# Nanobody replacements at the surface of HypC

A tryptophan on a helix is the landmark of this site on HypC, an archaeal hydrogenase assembly protein. Glutamates and small nonpolar residues share its helical face, with strands and the start of the chain nearby.

Target: MCLSVPAKVLEVRGDRAVVTSRGWTREVDASHVDALVGGYLLVQGGVAMMAIDAREAEEILAAWDEVEAAGDA

Starting nanobody: EVKLVESGGGLVQPGGSLRLSCAASGSISSFLIMGWYRQTPGKQRDLVADIIRVGNTDYGDSVKGRFTISRDNTKNTVYLQMNSLKPEDTAVYYCYGVDEDIEKYWGQGTQVTVSS

In silico complex, binder last:
Amino acid sequence: MCLSVPAKVLEVRGDRAVVTSRGWTREVDASHVDALVGGYLLVQGGVAMMAIDAREAEEILAAWDEVEAAGDA
Amino acid sequence: EVKLVESGGGLVQPGGSLRLSCAASGSISSFLIMGWYRQTPGKQRDLVADIIRVGNTDYGDSVKGRFTISRDNTKNTVYLQMNSLKPEDTAVYYCYGVDEDIEKYWGQGTQVTVSS
Repeated sequence: MCLSVPAKVLEVRGDRAVVTSRGWTREVDASHVDALVGGYLLVQGGVAMMAIDAREAEEILAAWDEVEAAGDA
Repeated sequence: EVKLVESGGGLVQPGGSLRLSCAASGSISSFLIMGWYRQTPGKQRDLVADIIRVGNTDYGDSVKGRFTISRDNTKNTVYLQMNSLKPEDTAVYYCYGVDEDIEKYWGQGTQVTVSS
């Protein structure tokens, strides 16, 4: 299952961006969005789907942690 | 305090369709995630589908292309349209949600049985 996960842009490399999220850093396809260093992208399956603001990104990440925290407290 | 109630489950033949509904007792427009998971006895739960507040949807690999999640904020209801059902889809389906205060909600479940 490829979840829609917010990730912070560390570096822009043309049509790709290096992004980081809780527990990982990777290069993603950013050809369909305007990636900006320090900004946030919603990533699914290695592709950036849209730019989102920092508050939205933080809330969605916290929500995913809550969904995935069962048994992990 | 929001309560989630699932409906629409039942017995259906392979290849059939069902539409599950998850009715919320309050507003869902601010929920960060709403979705469905399913539980088969003796197996780990599966995340079936979800929709996040900004509109993106996620699907489990075994249901992608057959199931569609949607949300109607004016009716405070999330739907799961299930097409081309297979015996492997037999499970109890639970609606879940995470609100903007990071509180998790889930329903009591609705049984889906796919059998000839």

All structures and outcomes here are computed predictions, and none comes from an experiment. Numbering runs sequentially along each chain, without an antibody scheme. Each trial makes replacements in the binder and is compared with the baseline, the best design so far.

## Trial 1: arginine 53 to asparagine

The binder's Arg53, in CDR2, forms salt bridges with the target's Glu56 and Glu59. Replacing it is predicted to be severely damaging. No reliable pose emerges, probably because short, neutral asparagine cannot pair with that acidic patch.

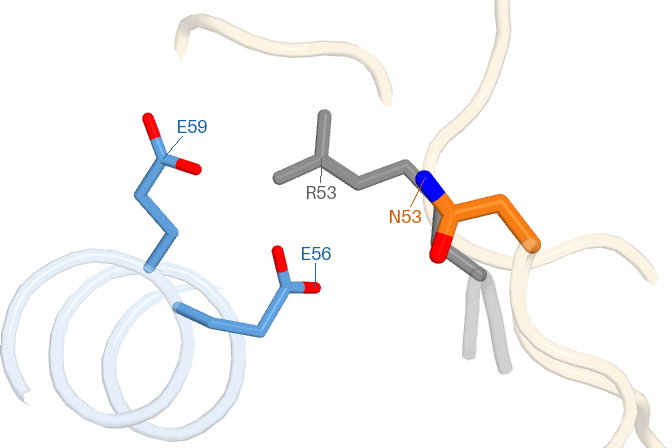
Arginine 53 (gray) to asparagine (orange), overlaid on the baseline pose beside target Glu56 and Glu59 (blue). The close-ups each come from a single predicted structure, whose polar contacts are dashed; a bond that most other predictions lack is treated as absent in the text.

## Trial 2: glutamate 100 to asparagine

Glu100, in the binder's CDR3, has no lasting contact. The variant ranks worse. Asn100 makes a backbone hydrogen bond with target Arg13, while binder Leu47 leaves target Met1. These contacts do not clearly explain the decline.

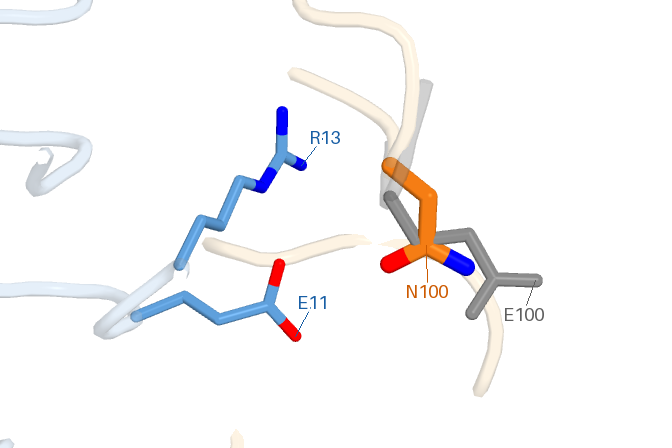
Glutamate 100 to asparagine in the new pose, with target Glu11 and Arg13.

## Trial 3: aspartate 58 to glutamate, tyrosine 59 to threonine, lysine 104 to serine

Binder Asp58 lies against the target's Leu3 and Ser4, hydrogen bonding to Ser4 and Gln44. Binder Tyr59 grazes target Met1 and Cys2, and binder Lys104 rests on target Glu66.

The set is predicted to be tolerated, but is not kept. The nanobody docks differently: Glu58 pairs with target Lys8, and the other replacements make no stable contact. The salt bridge may offset the losses.

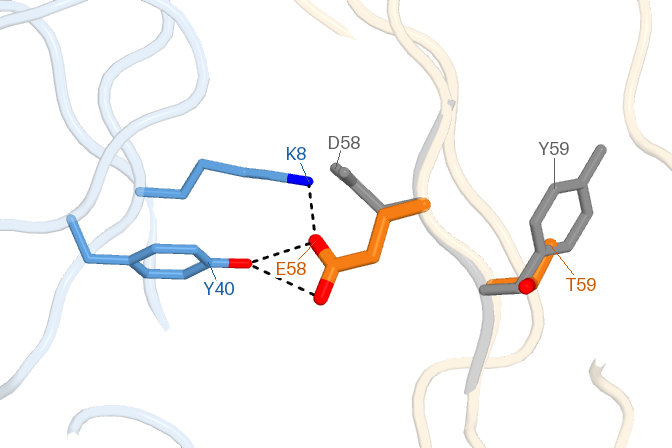
Aspartate 58 to glutamate and tyrosine 59 to threonine in the new pose, with target Lys8 and Tyr40.

## Trial 4: isoleucine 33 to leucine, aspartate 58 to tyrosine, isoleucine 102 to glycine

The binder's Ile33, in CDR1, meets target Ala63 and Trp64. Its Asp58 bonds to target Ser4 and Gln44, and its Ile102 covers target Ala62 and Glu66.

This combination ranks far worse, with no dependable pose. Tyrosine may crowd a polar spot and glycine removes packing, but the effects cannot be separated.

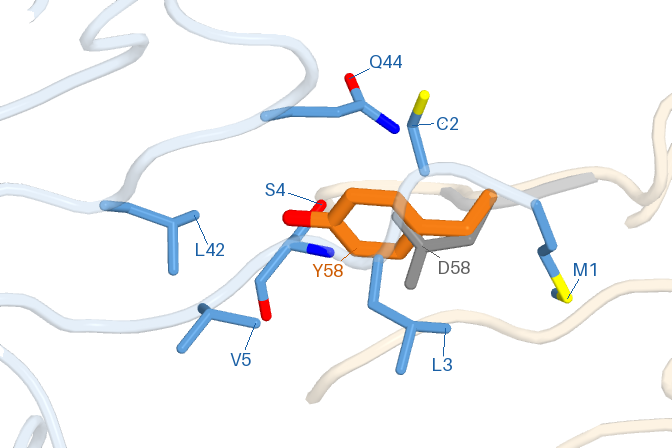
Aspartate 58 to tyrosine, overlaid on the baseline pose near target Leu3, Ser4 and Gln44.

## Trial 5: leucine 32 to tyrosine, aspartate 50 to asparagine, tyrosine 59 to valine

Binder Leu32 sits against target Glu59 and Ala63, and binder Asp50 against target Trp64. Binder Tyr59 only brushes the start of the target chain.

Heavy damage is predicted, and the placement becomes uncertain. Extra bulk at 32 or lost charge at 50 could contribute.

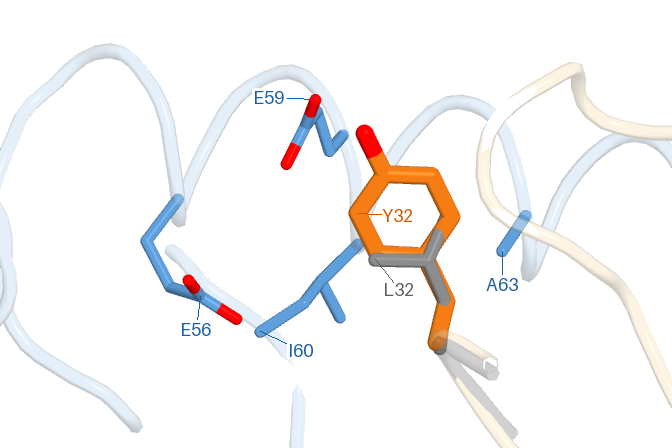
Leucine 32 to tyrosine, overlaid on the baseline pose near target Glu59 and Ala63.

## Trial 6: asparagine 56 to tyrosine, aspartate 58 to serine, tyrosine 59 to serine

Binder Asn56 touches only target Leu42. Nearby, binder Asp58 bonds to target Ser4 and Gln44, while binder Tyr59 makes little contact.

These replacements are predicted to be advantageous and form the new baseline. Tyr56 spreads over the target's Ser4, Leu42, Gln44, Met49 and Met50, hydrogen bonding to Gln44. Ser58 keeps aspartate's partners, Ser59 stays marginal, and binder Asp50 gains hydrogen bonds to target Ser4. An aromatic ring with a polar tip plausibly suits this mixed surface, though the credit belongs to the set.

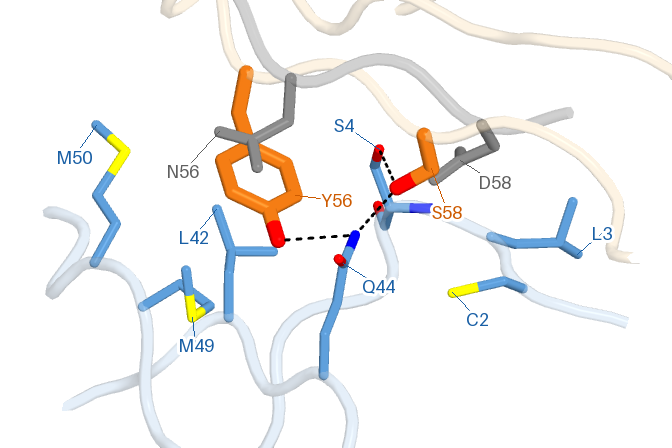
Asparagine 56 to tyrosine and aspartate 58 to serine, with target Ser4, Leu42, Gln44, Met49 and Met50.

## Trial 7: leucine 32 to glutamate, threonine 57 to aspartate, tyrosine 96 to asparagine

Binder Leu32 contacts target Glu59 and Ala63, binder Thr57 skims target Ser4 and Gln44, and binder Tyr96, in CDR3, leans on target Val67.

The result ranks much worse and lacks a credible pose. Glu32 might be repelled by the acidic helix, and Asn96 offers little nonpolar surface.

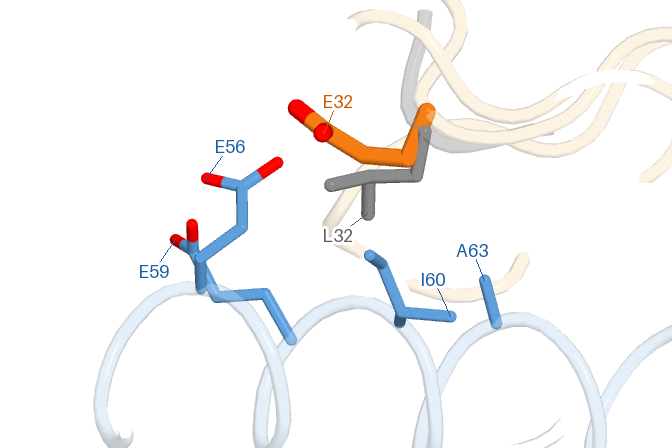
Leucine 32 to glutamate, overlaid on the baseline pose near target Glu56 and Glu59.

## Trial 8: aspartate 50 to proline, isoleucine 52 to valine, tyrosine 56 to phenylalanine

The binder's Asp50 bonds to target Ser4 beside Trp64. Its Ile52 touches target Ser4, Leu42 and Ile60, and its Tyr56 covers the target's strands.

Together the replacements are predicted to be strongly damaging. The pose shifts, Pro50 meets target Met1, Leu3 and Trp64, Val52 trades target Leu42 for Trp64, and Phe56 loses steady contact. Removing the hydrogen bonding groups at 50 and 56 may unsettle CDR2.

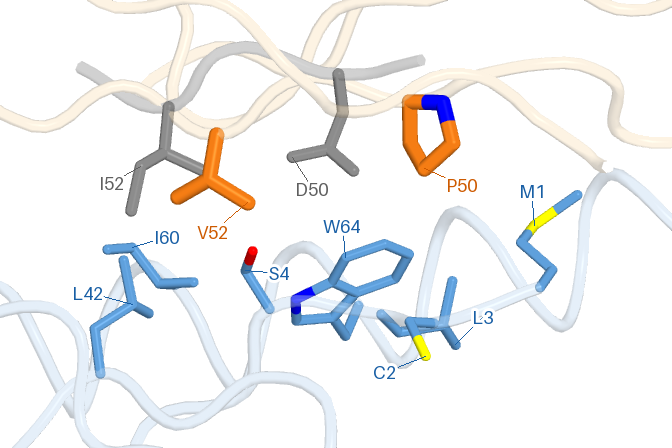
Aspartate 50 to proline and isoleucine 52 to valine, with target Leu3, Ser4, Ile60 and Trp64.

## Trial 9: tyrosine 96 to methionine

Binder Tyr96 rests on target Val67. Methionine ranks better and joins the baseline. It keeps that contact, while binder Lys104 takes over from binder Arg45 in bonding to Val67's backbone, and binder Leu47 reaches target Trp64. A flexible chain may let the helix settle more snugly than a ring does.

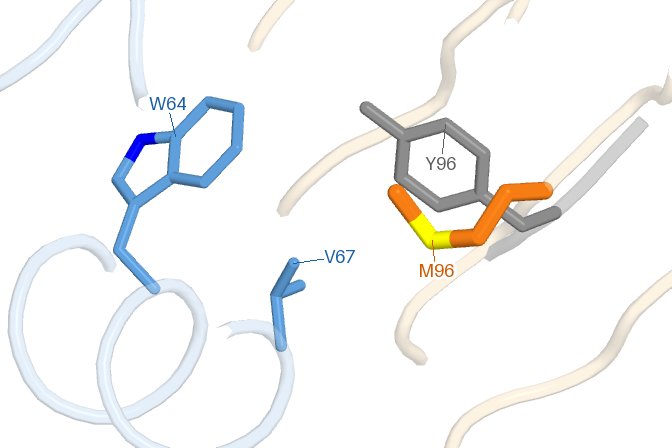
Tyrosine 96 to methionine, with target Trp64 and Val67.

## Trial 10: isoleucine 33 to proline

Binder Ile33 nestles against target Ala63 and Trp64. Proline is predicted to be very damaging, leaving no convincing pose. It probably both reduces packing and constrains the CDR1 backbone.

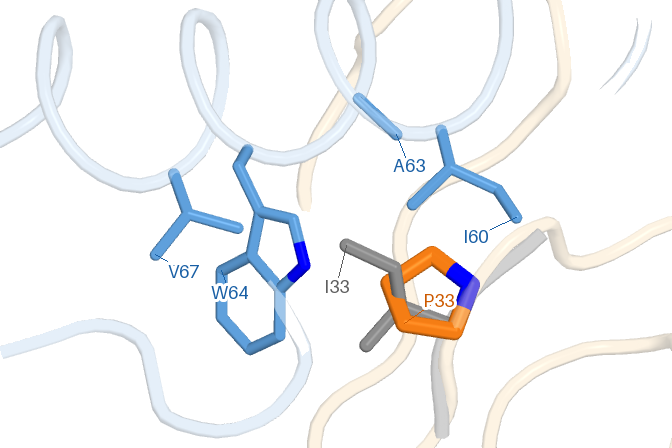
Isoleucine 33 to proline, overlaid on the baseline pose near target Ala63 and Trp64.

## Trial 11: arginine 53 to glutamate, serine 58 to tyrosine, isoleucine 102 to phenylalanine

The binder's Arg53 pairs with target Glu56 and Glu59, its Ser58 bonds to target Ser4 and Gln44, and its Ile102 lies across target Ala62, Ala63 and Glu66.

The trio ranks far worse and cannot be placed reliably. Given trial 1, charge reversal at 53 could suffice, although either ring may add crowding.

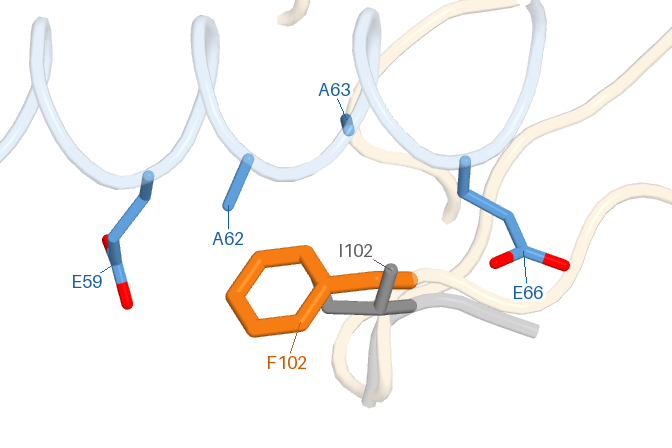
Isoleucine 102 to phenylalanine, overlaid on the baseline pose near target Ala62, Ala63 and Glu66.

## Trial 12: serine 58 to phenylalanine, valine 98 to phenylalanine, isoleucine 102 to lysine

Binder Ser58 sits by target Leu3, Ser4 and Gln44. Binder Val98 and Ile102 share target Ala63.

The prediction is severe damage, without a trustworthy pose. Every variant with a ring at 58 has fared badly, suggesting limited room, but always alongside other replacements.

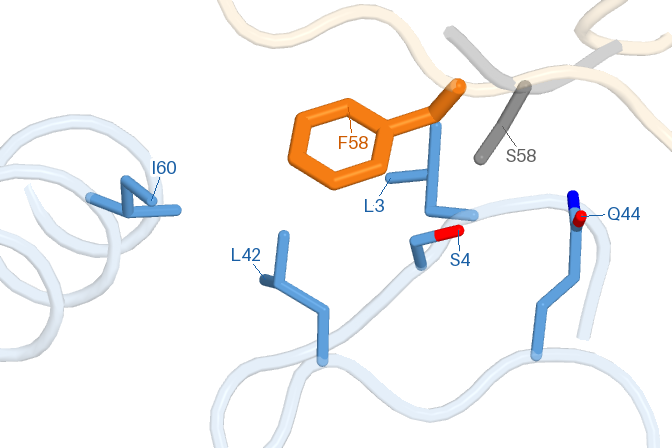
Serine 58 to phenylalanine, with target Leu3, Ser4 and Gln44.

## Trial 13: threonine 57 to aspartate

Binder Thr57 now makes a backbone hydrogen bond with target Gln44. Aspartate ranks about the same and is not retained. It only grazes target Ser4 and Gln44, while binder Asp50 gains contact with target Leu3. This tolerance suggests that the other replacements drove trial 7's decline.

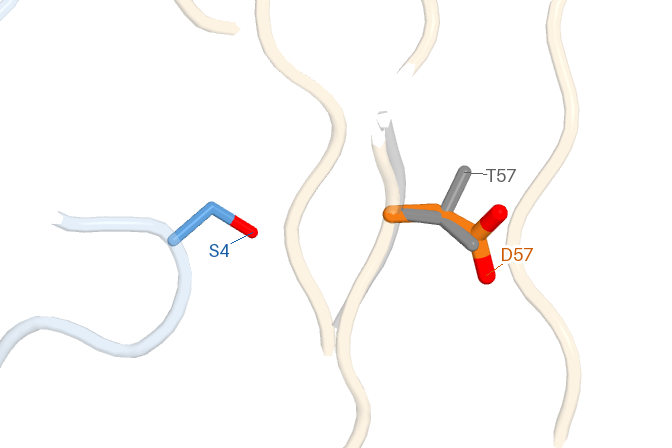
Threonine 57 to aspartate, with target Ser4.

## Trial 14: methionine 96 to phenylalanine

Binder Met96 contacts target Val67. With phenylalanine, the design ranks worse. The ring still touches Val67, but binder Lys104 loses its bond to that residue's backbone. Tyrosine also lacked this bond, so rings here may hinder it.

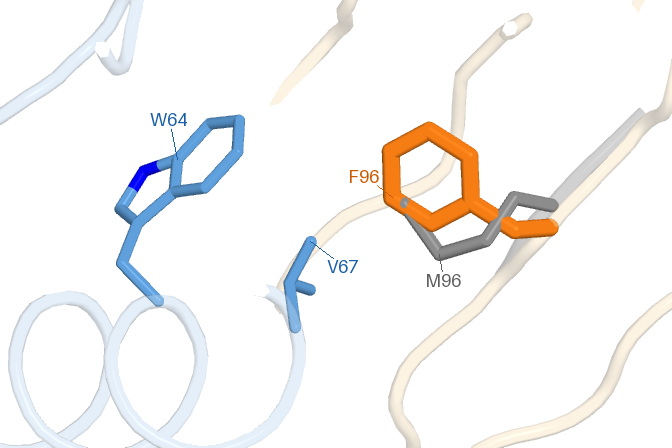
Methionine 96 to phenylalanine, with target Trp64 and Val67.

## Trial 15: valine 54 to leucine

Binder Val54 fits against the target's Ile52 and Glu56. Leucine is predicted to be highly damaging. It additionally reaches target Ile60, while binder Tyr56 loses target Ser4. The longer chain may nudge CDR2 out of place, though these small contact changes hardly explain so large a drop.

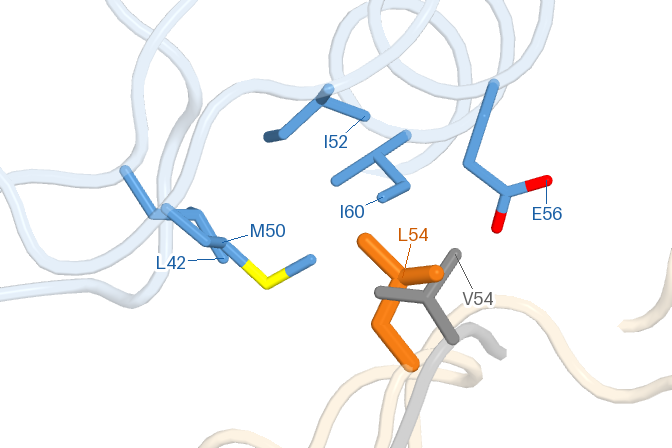
Valine 54 to leucine, with target Ile52, Glu56 and Ile60.

## Trial 16: isoleucine 52 to leucine

The binder's Ile52 touches target Ser4, Leu42 and Ile60. Leucine is predicted to be tolerated, and the baseline stands. The partners are unchanged, suggesting that nonpolar bulk matters more than branching here.

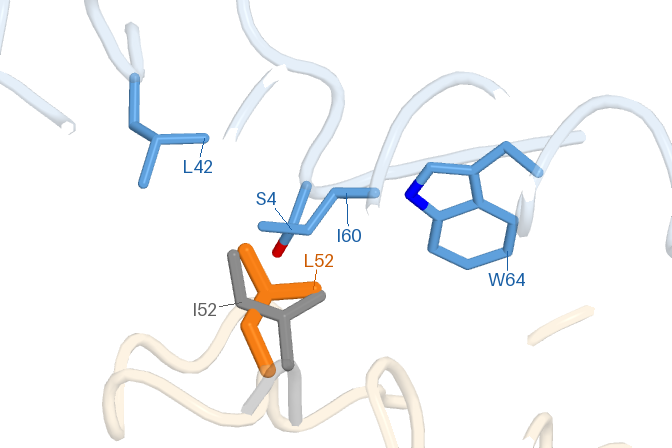
Isoleucine 52 to leucine, with target Ser4, Leu42 and Ile60.

## Trial 17: serine 59 to glycine

Binder Ser59 just brushes target Leu3. The ranking is essentially unchanged, and serine stays. Gly59 skims target Cys2, consistent with a peripheral position.

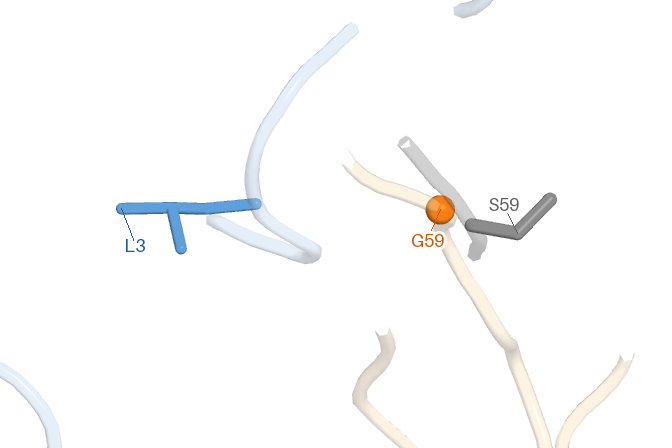
Serine 59 to glycine, with target Leu3.

## Trial 18: aspartate 50 to glycine, isoleucine 52 to leucine, tyrosine 56 to valine

The binder's Asp50, Ile52 and Tyr56 all meet target Ser4, with Tyr56 extending across the strands.

This variant ranks far worse. Gly50 only grazes target Leu3, Leu52 retains target Leu42 and Ile60, and Val56 keeps just Leu42. Since Leu52 alone is tolerated, the lost bonds and packing at 50 and 56 are the likelier cause.

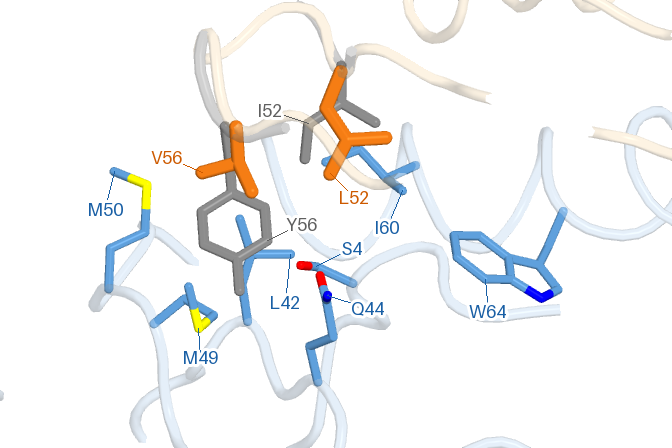
Tyrosine 56 to valine and isoleucine 52 to leucine, with target Ser4, Leu42, Gln44 and Ile60.

## What the predictions favor

The best design comes from trial 9 and carries Tyr56, Ser58, Ser59 and Met96. It ranks far better than the start, with a confidently modelled interface.

Final nanobody: EVKLVESGGGLVQPGGSLRLSCAASGSISSFLIMGWYRQTPGKQRDLVADIIRVGYTSSGDSVKGRFTISRDNTKNTVYLQMNSLKPEDTAVYYCMGVDEDIEKYWGQGTQVTVSS

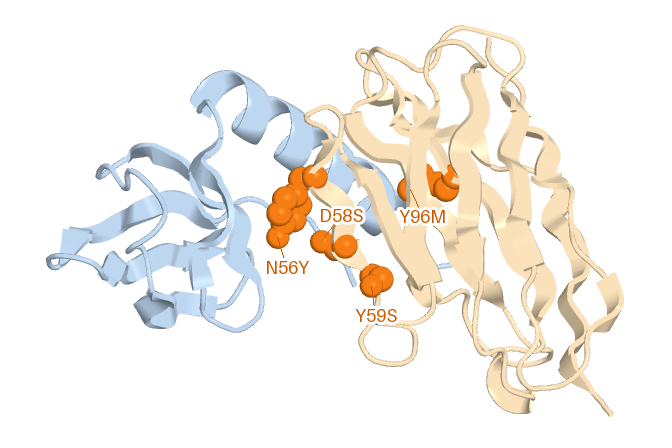
The final complex, with the target pale blue, the binder pale orange and changed side chains as orange spheres.

Against the target's helix, the predictions favor binder Arg53 opposite Glu56 and Glu59, a compact valine at binder position 54, and aliphatic packing from binder Ile33 and Met96 around Trp64 and Val67. By the target's strands and Ser4, they favor a CDR2 with Tyr56, the small hydrogen bonding residues Asp50 and Ser58, and isoleucine or leucine at 52. Binder positions 57 and 59 appear more forgiving.

In the binder, they disfavor losing the positive charge at 53, proline at 33, leucine at 54, asparagine at 100 and rings at 96. On evidence from combined replacements only, they also discourage rings at 58 and stripping the polar groups from 50 and 56.